Researcher: The target is an Rrf2 family transcriptional regulator from Rhodobacterales: MQLSKFTDYGLRVLMHLVAVSPDKVSVNRISEVFDISEHHVAKVASQLVKGGFVSSGRGRAGGLTLAQDPKLISIGAVVRHLSGDVPVAECFNTAGCDCRVFEQCGLRGPLYEAQKAFFAVLDKYTLETVVKERSLLRELLEPNCS

The starting design is an 83-residue minibinder: SAAKDAIVRRALELFFAELAEEEDTPTEDAGFDRFLIFLILEDPGIFMDTPDDPDNEEAERANDELFRASRARFREAYRRFVQ

Co-folded model of the target and the binder:
Amino acid sequence: MQLSKFTDYGLRVLMHLVAVSPDKVSVNRISEVFDISEHHVAKVASQLVKGGFVSSGRGRAGGLTLAQDPKLISIGAVVRHLSGDVPVAECFNTAGCDCRVFEQCGLRGPLYEAQKAFFAVLDKYTLETVVKERSLLRELLEPNCS
Amino acid sequence: SAAKDAIVRRALELFFAELAEEEDTPTEDAGFDRFLIFLILEDPGIFMDTPDDPDNEEAERANDELFRASRARFREAYRRFVQ
């Protein structure tokens, strides 16, 4: 199983920001570091701002920063937000609303349980906990000149 | 087109109303980068003539080309609005 590219890009943006915190990072720089088109970086950054995870910084220099303490940024919450409107069958009717196959769908229960388990695991982690060595990560993303 | 130009002009008006309340004026580069994020939030389809398809390289290249062309045009509109 593979995360969507969009969700993967968003997690990479957040890891970059925590590694260089409190410095700000431009869309262009993130695009260069990860070799991701500026188009996709701009789009995922917009969604991260909408979700309250990232701030498009005020003032003269600008750039992106984390909008929350990394200890408060749930990986499960980020993935839910960036995974957005991609439905599994029960997502559009999860609360007992009418769905196309309603009560007799033998797959709905197992798929719902699997989705819950996936996010239950991710909810154990924050951005703080997944970035074990900020200085090492910073070197990998912003390598020193030799 | 004319519809996208109207969206960009409206977004510029809103964005600069917010900036007018801030103490510092950003550099042109910083301000425009921030505006792009704001613009995409206002209209997620502003840089697309076709739906995104990350698994289709030709569609991705076309959307990247459109993004670069549109970005240059919107940066010029941004610059004129600052002045």
């Amino acid at each position: 199983m593979q995360l969507s590219k969009f969700t993967d890009y968003g997690l990479r943006v957040l890891m970059h920001l925590v590694a260089v915190s409190p410095d700000k990072v431009s869309v262009n720089r993130i695009s260069e570091v990860f070799d991701i088109s500026e188009h996709h970086v701009a789009k995922v950054a917009s969604q991260l701002v909408k979700g309250g995870f990232v701030s498009s910084g005020r003032g003269r220099a600008g750039g992106l920063t984390l909008a929350q303490d990394p200890k408060l940024i749930s990986i499960g919450a980020v993935v839910r937000h960036l995974s957005g409107d991609v439905p599994v069958a029960e997502c559009f009717n999860t609360a007992g609303c009418d769905c196309r196959v309603f009560e007799q769908c033998g797959l709905r229960g197992p798929l719902y349980e699997a989705q819950k388990a996936f996010f239950a695991v991710l909810d154990k982690y924050t951005l703080e906990t997944v970035v074990k060595e900020r200085s090492l990560l910073r070197e990998l993303l912003e390598p020193n000149c030799s | 087109s004319a519809a996208k130009d109207a969206i960009v002009r409206r977004a510029l008006e809103l964005f600069f109303a917010e900036l007018a309340e801030e103490e510092d004026t950003p550099t042109e580069d910083a301000g425009f980068d921030r505006f792009l994020i704001f613009l995409i939030l206002e209209d997620p389809g502003i840089f697309m003539d076709t739906p995104d398809d990350p698994d289709n390289e030709e569609a991705e290249r076309a959307n990247d080309e459109l993004f670069r062309a549109s970005r240059a045009r919107f940066r010029e509109a941004y610059r004129r609005f600052v002045q």

Where do they meet?

Modeller: Every structure and effect here is predicted, and none is measured. The binder's second helix lies against target Ala42 and Ser46, and its third against Glu38, His39 and His40. The loop between those helices reaches target Lys43 and Lys5, while an earlier binder loop meets the target loop carrying Arg58 and Arg60.

Researcher: Each round edits the best design so far. What does P54Q do, in the loop before the binder's third helix?

Modeller: It is predicted to be tolerated, with no gain, so proline stays. Pro54 rests against target Lys5 and hydrogen-bonds to it through its own backbone. Glutamine bonds to the Lys5 backbone instead, apparently an even trade.

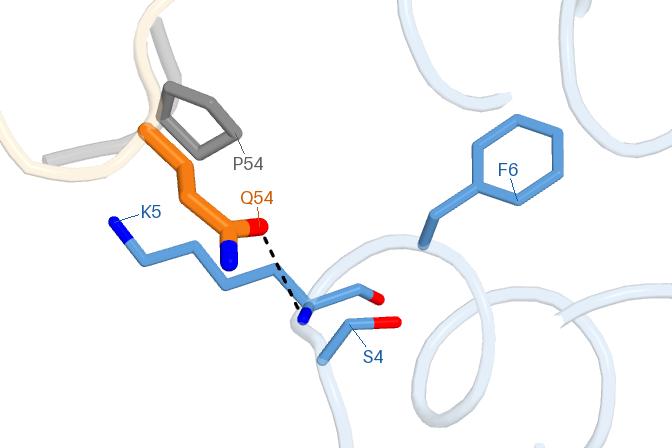
P54Q beside target Ser4, Lys5 and Phe6, with the old side chain gray, the new one orange and target residues blue. Throughout, dashed lines are the polar contacts of just the one model drawn; the text counts only contacts that most of the models share.

Researcher: And M48E, in the same loop?

Modeller: The modelled interface improves, and the edit is kept. Methionine only grazes target Lys43, whereas glutamate forms a salt bridge with it and lies against target His39. Binder Phe47 also settles onto His39. Pairing the lysine's positive charge probably helps anchor this loop.

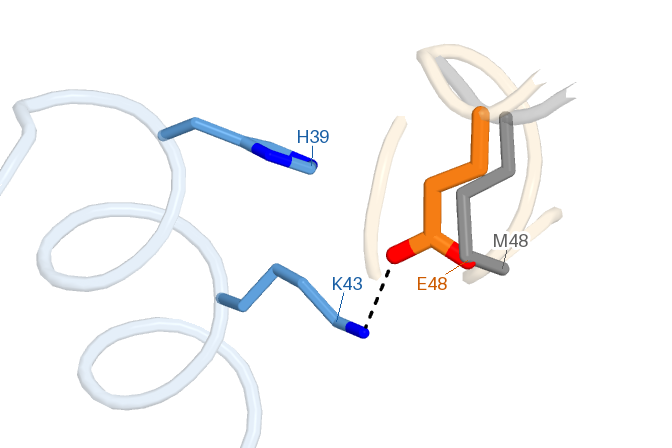
M48E with target His39 and Lys43.

Researcher: What about I37V, in the second helix?

Modeller: The modelled interface is essentially unchanged, and isoleucine remains. Both residues touch target Ser46 and hydrogen-bond to it through their backbone, so isoleucine's extra carbon seems to matter little.

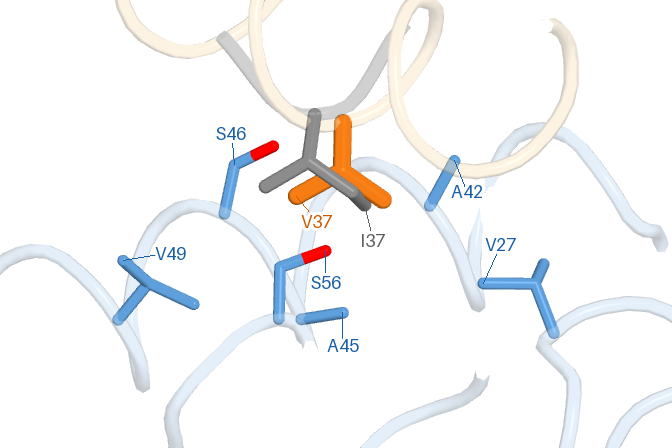
I37V among target Val27, Ala42, Ala45, Ser46 and Val49.

Researcher: How does P44Q fare, in the loop after that helix?

Modeller: It is predicted to be damaging and is dropped. Proline only brushes target Lys43, and glutamine has no lasting contact, yet the binder shifts. New salt bridges form, but binder Thr27 loses its hydrogen bonds to target Arg60. Proline's rigid ring may hold the loop in a useful shape.

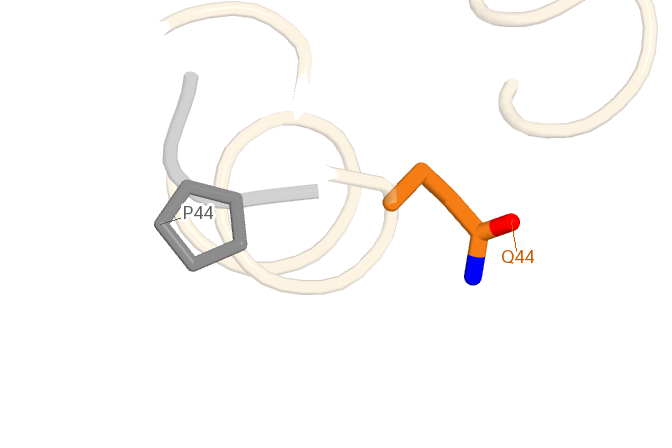
P44Q, with the old binder overlaid on the new pose.

Researcher: Back at position 48, what does E48F give?

Modeller: The modelled interface deteriorates, so glutamate stays. Phenylalanine touches target His39 and Lys43 but cannot form the salt bridge, and binder Ile40 and Phe47 lose packing against Lys43 and His39, respectively. Aromatic bulk seems a poor substitute for charge here.

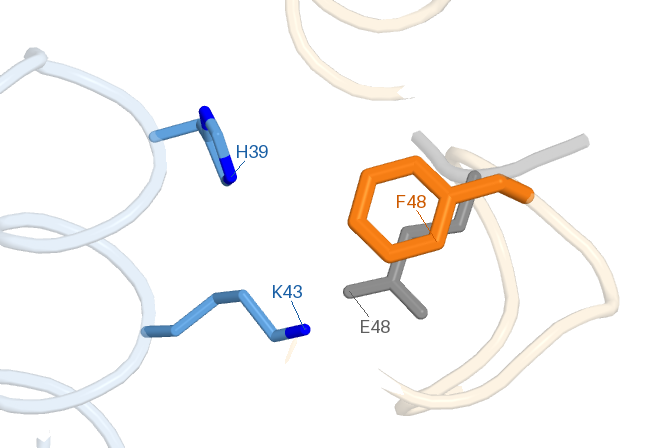
E48F with target His39 and Lys43.

Researcher: And R34Y, in the second helix?

Modeller: This edit is predicted to be damaging and is set aside. Binder Arg34 lies against target Arg58, so removing a like charge might look helpful. With tyrosine, however, the binder cannot be placed reliably, leaving no new contacts to interpret.

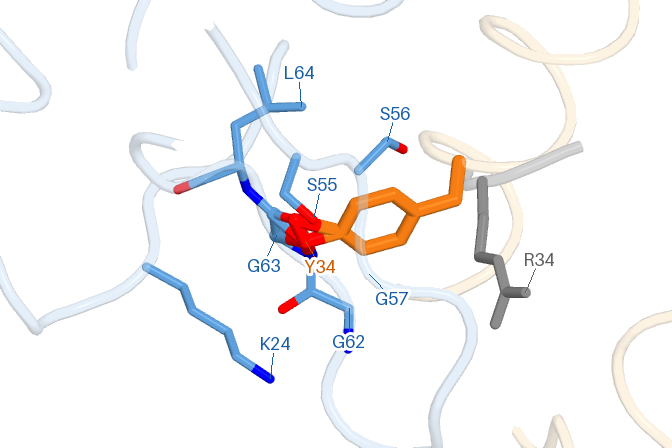
R34Y with target Ser56, Gly57, Gly62 and Gly63.

Researcher: What happens with F47R, in the loop beside Glu48?

Modeller: The modelled interface deteriorates sharply, and phenylalanine is retained. Its ring rests on target His39, while the arginine variant has no dependable placement. Losing that packing and adding positive charge near target Lys43 could both contribute.

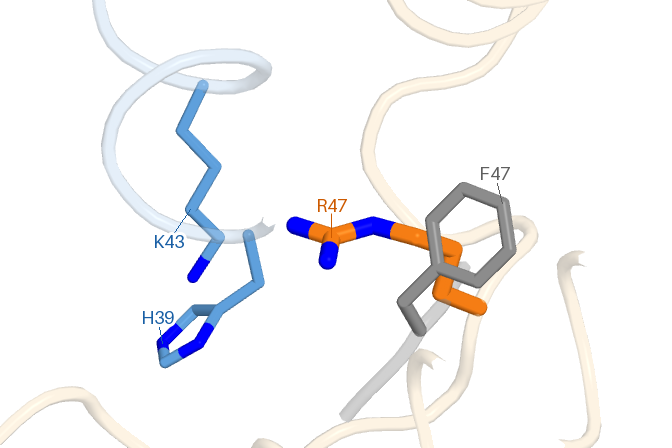
F47R with target His39 and Lys43.

Researcher: And E22D, in the loop after the first helix?

Modeller: It is predicted to be severely damaging, so Glu22 stays. Glutamate lies along target Arg58 and forms a salt bridge with it. Aspartate keeps the charge but is one carbon shorter, and the binding arrangement becomes uncertain, suggesting that reach matters.

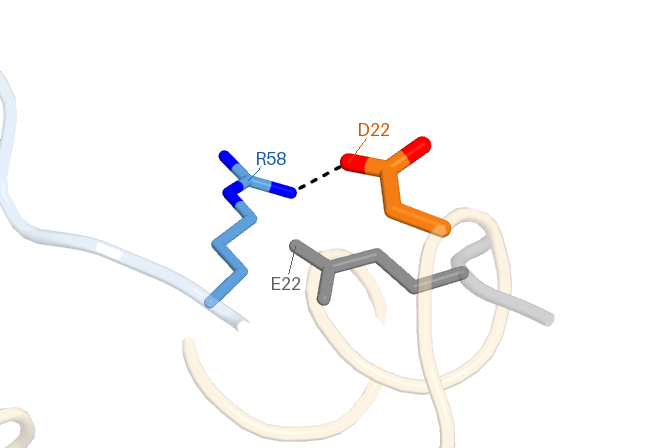
E22D with target Arg58.

Researcher: How does R34Q compare with the best design so far?

Modeller: The modelled interface deteriorates, and the edit is discarded. Glutamine touches target Arg60 in place of Arg58. Meanwhile binder Glu22 loses its packing against Arg58, and binder Thr27 loses packing and a hydrogen bond with Arg60. That disturbance may outweigh any relief from repulsion.

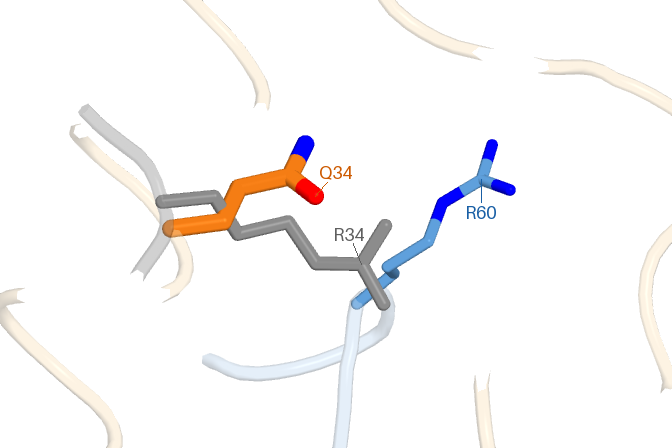
R34Q with target Arg60, the old binder overlaid on the new pose.

Researcher: What about D33E, next door in that helix?

Modeller: It is predicted to be advantageous and is carried forward. Aspartate makes no consistent contact, but glutamate lies against target Ser26 and Val27 and hydrogen-bonds to the Val27 backbone. The extra carbon seems to bring the acid within reach, although binder Glu60 loses packing against target His40.

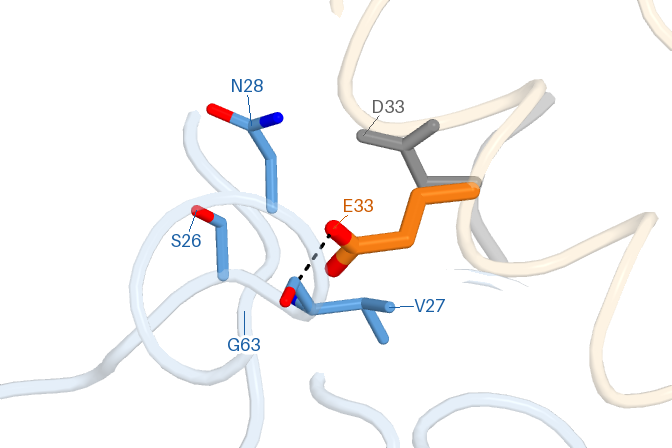
D33E with target Ser26, Val27, Asn28 and Gly63.

Researcher: With Glu33 in place, what does R34M do?

Modeller: The modelled interface deteriorates, so arginine stays. Methionine fits against target Gly57 and Arg58 without the like charge, but binder Thr27 loses packing against target Arg60. Aromatic, polar and hydrophobic replacements all fall short, perhaps because arginine's charge helps organize this acidic part of the binder.

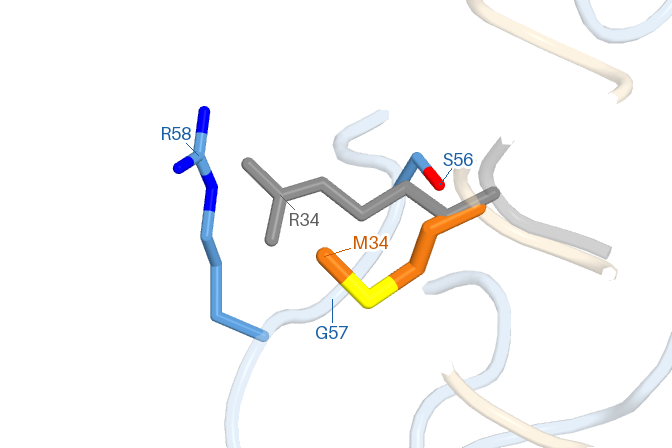
R34M with target Ser56, Gly57 and Arg58.

Researcher: And E18R, in the first helix?

Modeller: The charge reversal is predicted to be tolerated, but is not adopted. Neither residue has a stable target contact, which may explain the indifference. Binder Arg34 gains packing against target Arg58 without evident benefit.

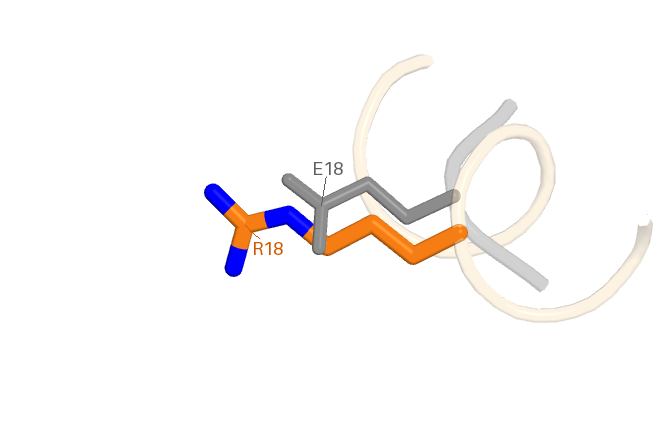
E18R in the binder's first helix.

Researcher: What comes of D52W, in the loop before the third helix?

Modeller: The modelled interface holds level, and aspartate remains. Tryptophan gives up the salt bridge to target Lys43 and spreads across target Phe6, His39, His40 and Lys43. The broader packing, with small gains elsewhere, may only repay the lost charge pair.

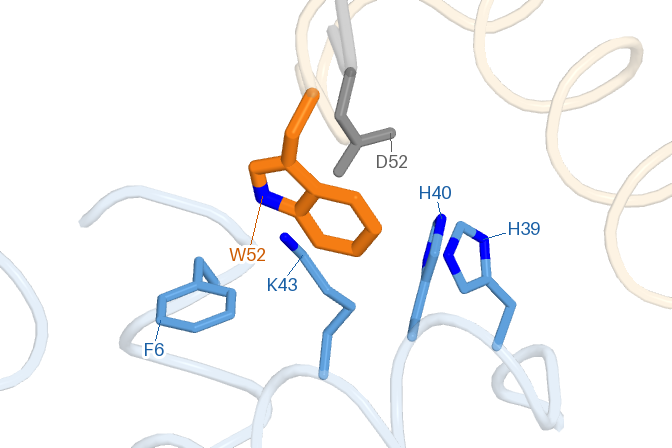
D52W with target Phe6, His39, His40 and Lys43.

Researcher: And E48L, earlier in that loop?

Modeller: Leucine is predicted to be damaging and is not kept. The salt bridge to target Lys43 disappears, and leucine finds no lasting contact. Glutamate outdoes methionine, phenylalanine and leucine, which points to its charge as the useful feature at this stage.

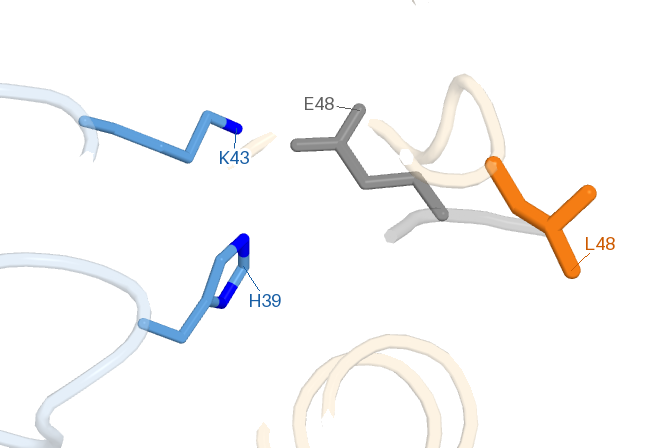
E48L with target His39 and Lys43.

Researcher: What does T25I do, in the loop after the first helix?

Modeller: The modelled interface deteriorates greatly, so threonine stays. Thr25 hardly meets target Arg60, yet isoleucine leaves the binder's position unresolved. So faint a contact does not explain this, though the hydroxyl might support the loop's shape.

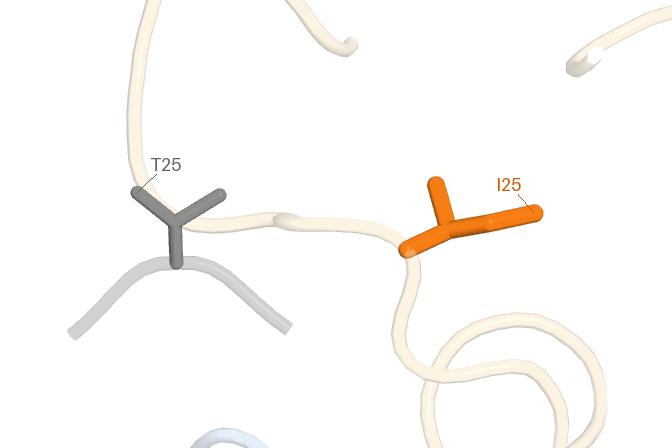
T25I, with the variant overlaid on the earlier design's pose.

Researcher: How about T50N, in the loop carrying Glu48?

Modeller: The modelled interface improves, and asparagine is adopted. Neither residue holds onto the target, but the neighbours rearrange. Binder Asp49 takes over the salt bridge to target Lys43 from Glu48 and hydrogen-bonds to target His39, while binder Arg71 loses its bridge to target Glu38. Asparagine may favor a different loop conformation.

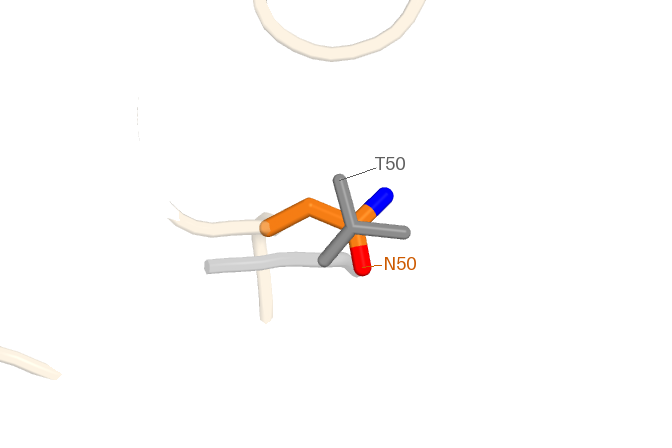
T50N in the binder loop.

Researcher: And R73L, in the third helix?

Modeller: It is predicted to be advantageous and joins the best design so far. Neither side chain has a steady target partner, so the effect appears indirect. Binder Glu33 gains a hydrogen bond to the backbone of target Gly63, and binder Leu36 and Ile40 settle against target Ala42 and Lys43, respectively. Other contacts lapse, including binder Ile37's hydrogen bond to target Ser46. The second helix may sit better overall.

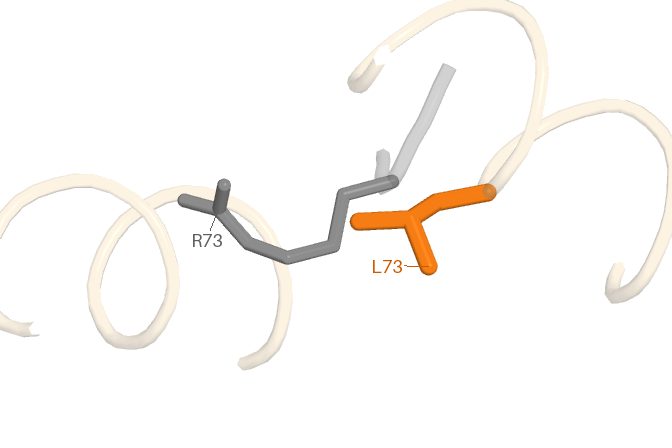
R73L in the binder's third helix.

Researcher: What if N50T now restores the threonine?

Modeller: The reversal is predicted to be highly damaging, so Asn50 stays. Again neither residue engages the target consistently. Some earlier contacts return, but those just gained by binder Glu33, Leu36 and Ile40 vanish. Both directions favor asparagine, consistent with a role in shaping the loop.

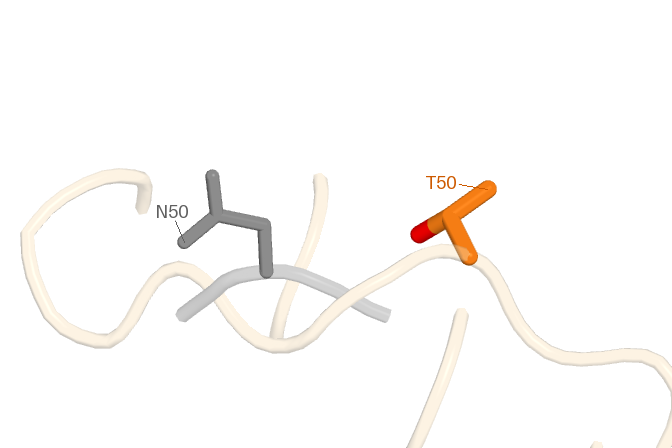
N50T, with the old binder overlaid on the new pose.

Researcher: And D64P, within the third helix?

Modeller: The modelled interface deteriorates steeply, and the edit is rejected. Asp64 hydrogen-bonds to target His39, whereas proline has no stable contact, and binder Phe47 loses its hold on target Lys43. Proline also lacks a backbone amide hydrogen and may distort the helix.

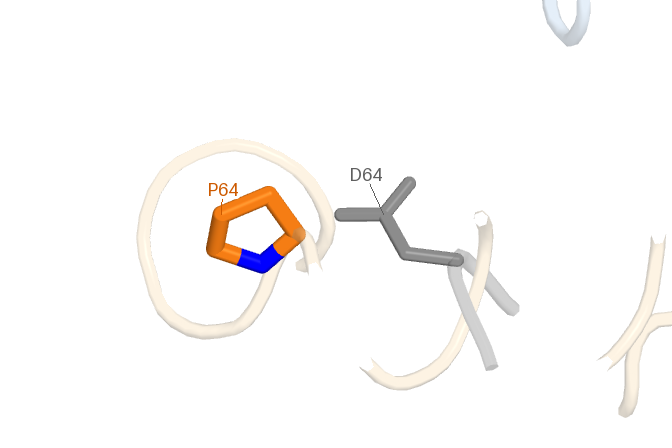
D64P, with the old binder overlaid on the new pose.

Researcher: Which design is best overall?

Modeller: The one carrying D33E/M48E/T50N/R73L. Its interface is confidently predicted and greatly improved over the start. Its sequence is: SAAKDAIVRRALELFFAELAEEEDTPTEDAGFERFLIFLILEDPGIFEDNPDDPDNEEAERANDELFRASRALFREAYRRFVQ

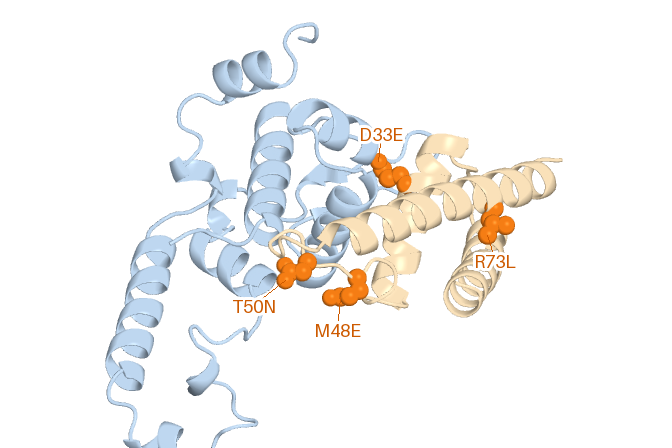
The final complex, with the target pale blue, the binder pale orange and the side chains of D33E/M48E/T50N/R73L as orange spheres.

Researcher: What does this target want from a binder?

Modeller: The predictions favor hydrophobic side chains at binder positions 36, 37, 40 and 41 against target Ala42, Lys43 and Ser46, with aromatic rings at binder 47 and 67 on target His39. They also favor well-placed acids. Binder Glu33 reaches the backbone of target Val27 and Gly63, binder Asp49 pairs with target Lys43, and binder Glu60 and Asp64 bond to target His40 and His39, respectively. Binder Thr27 holds target Arg60 backbone to backbone.

Some preferred binder residues have no steady contact in the final complex, including Glu22, Thr25, Pro44, Asn50 and Leu73, so shape probably matters too. The predictions argue against shortening Glu22, making position 48 hydrophobic, putting arginine at 47 or proline at 64, and replacing Arg34 merely because it sits near a like charge.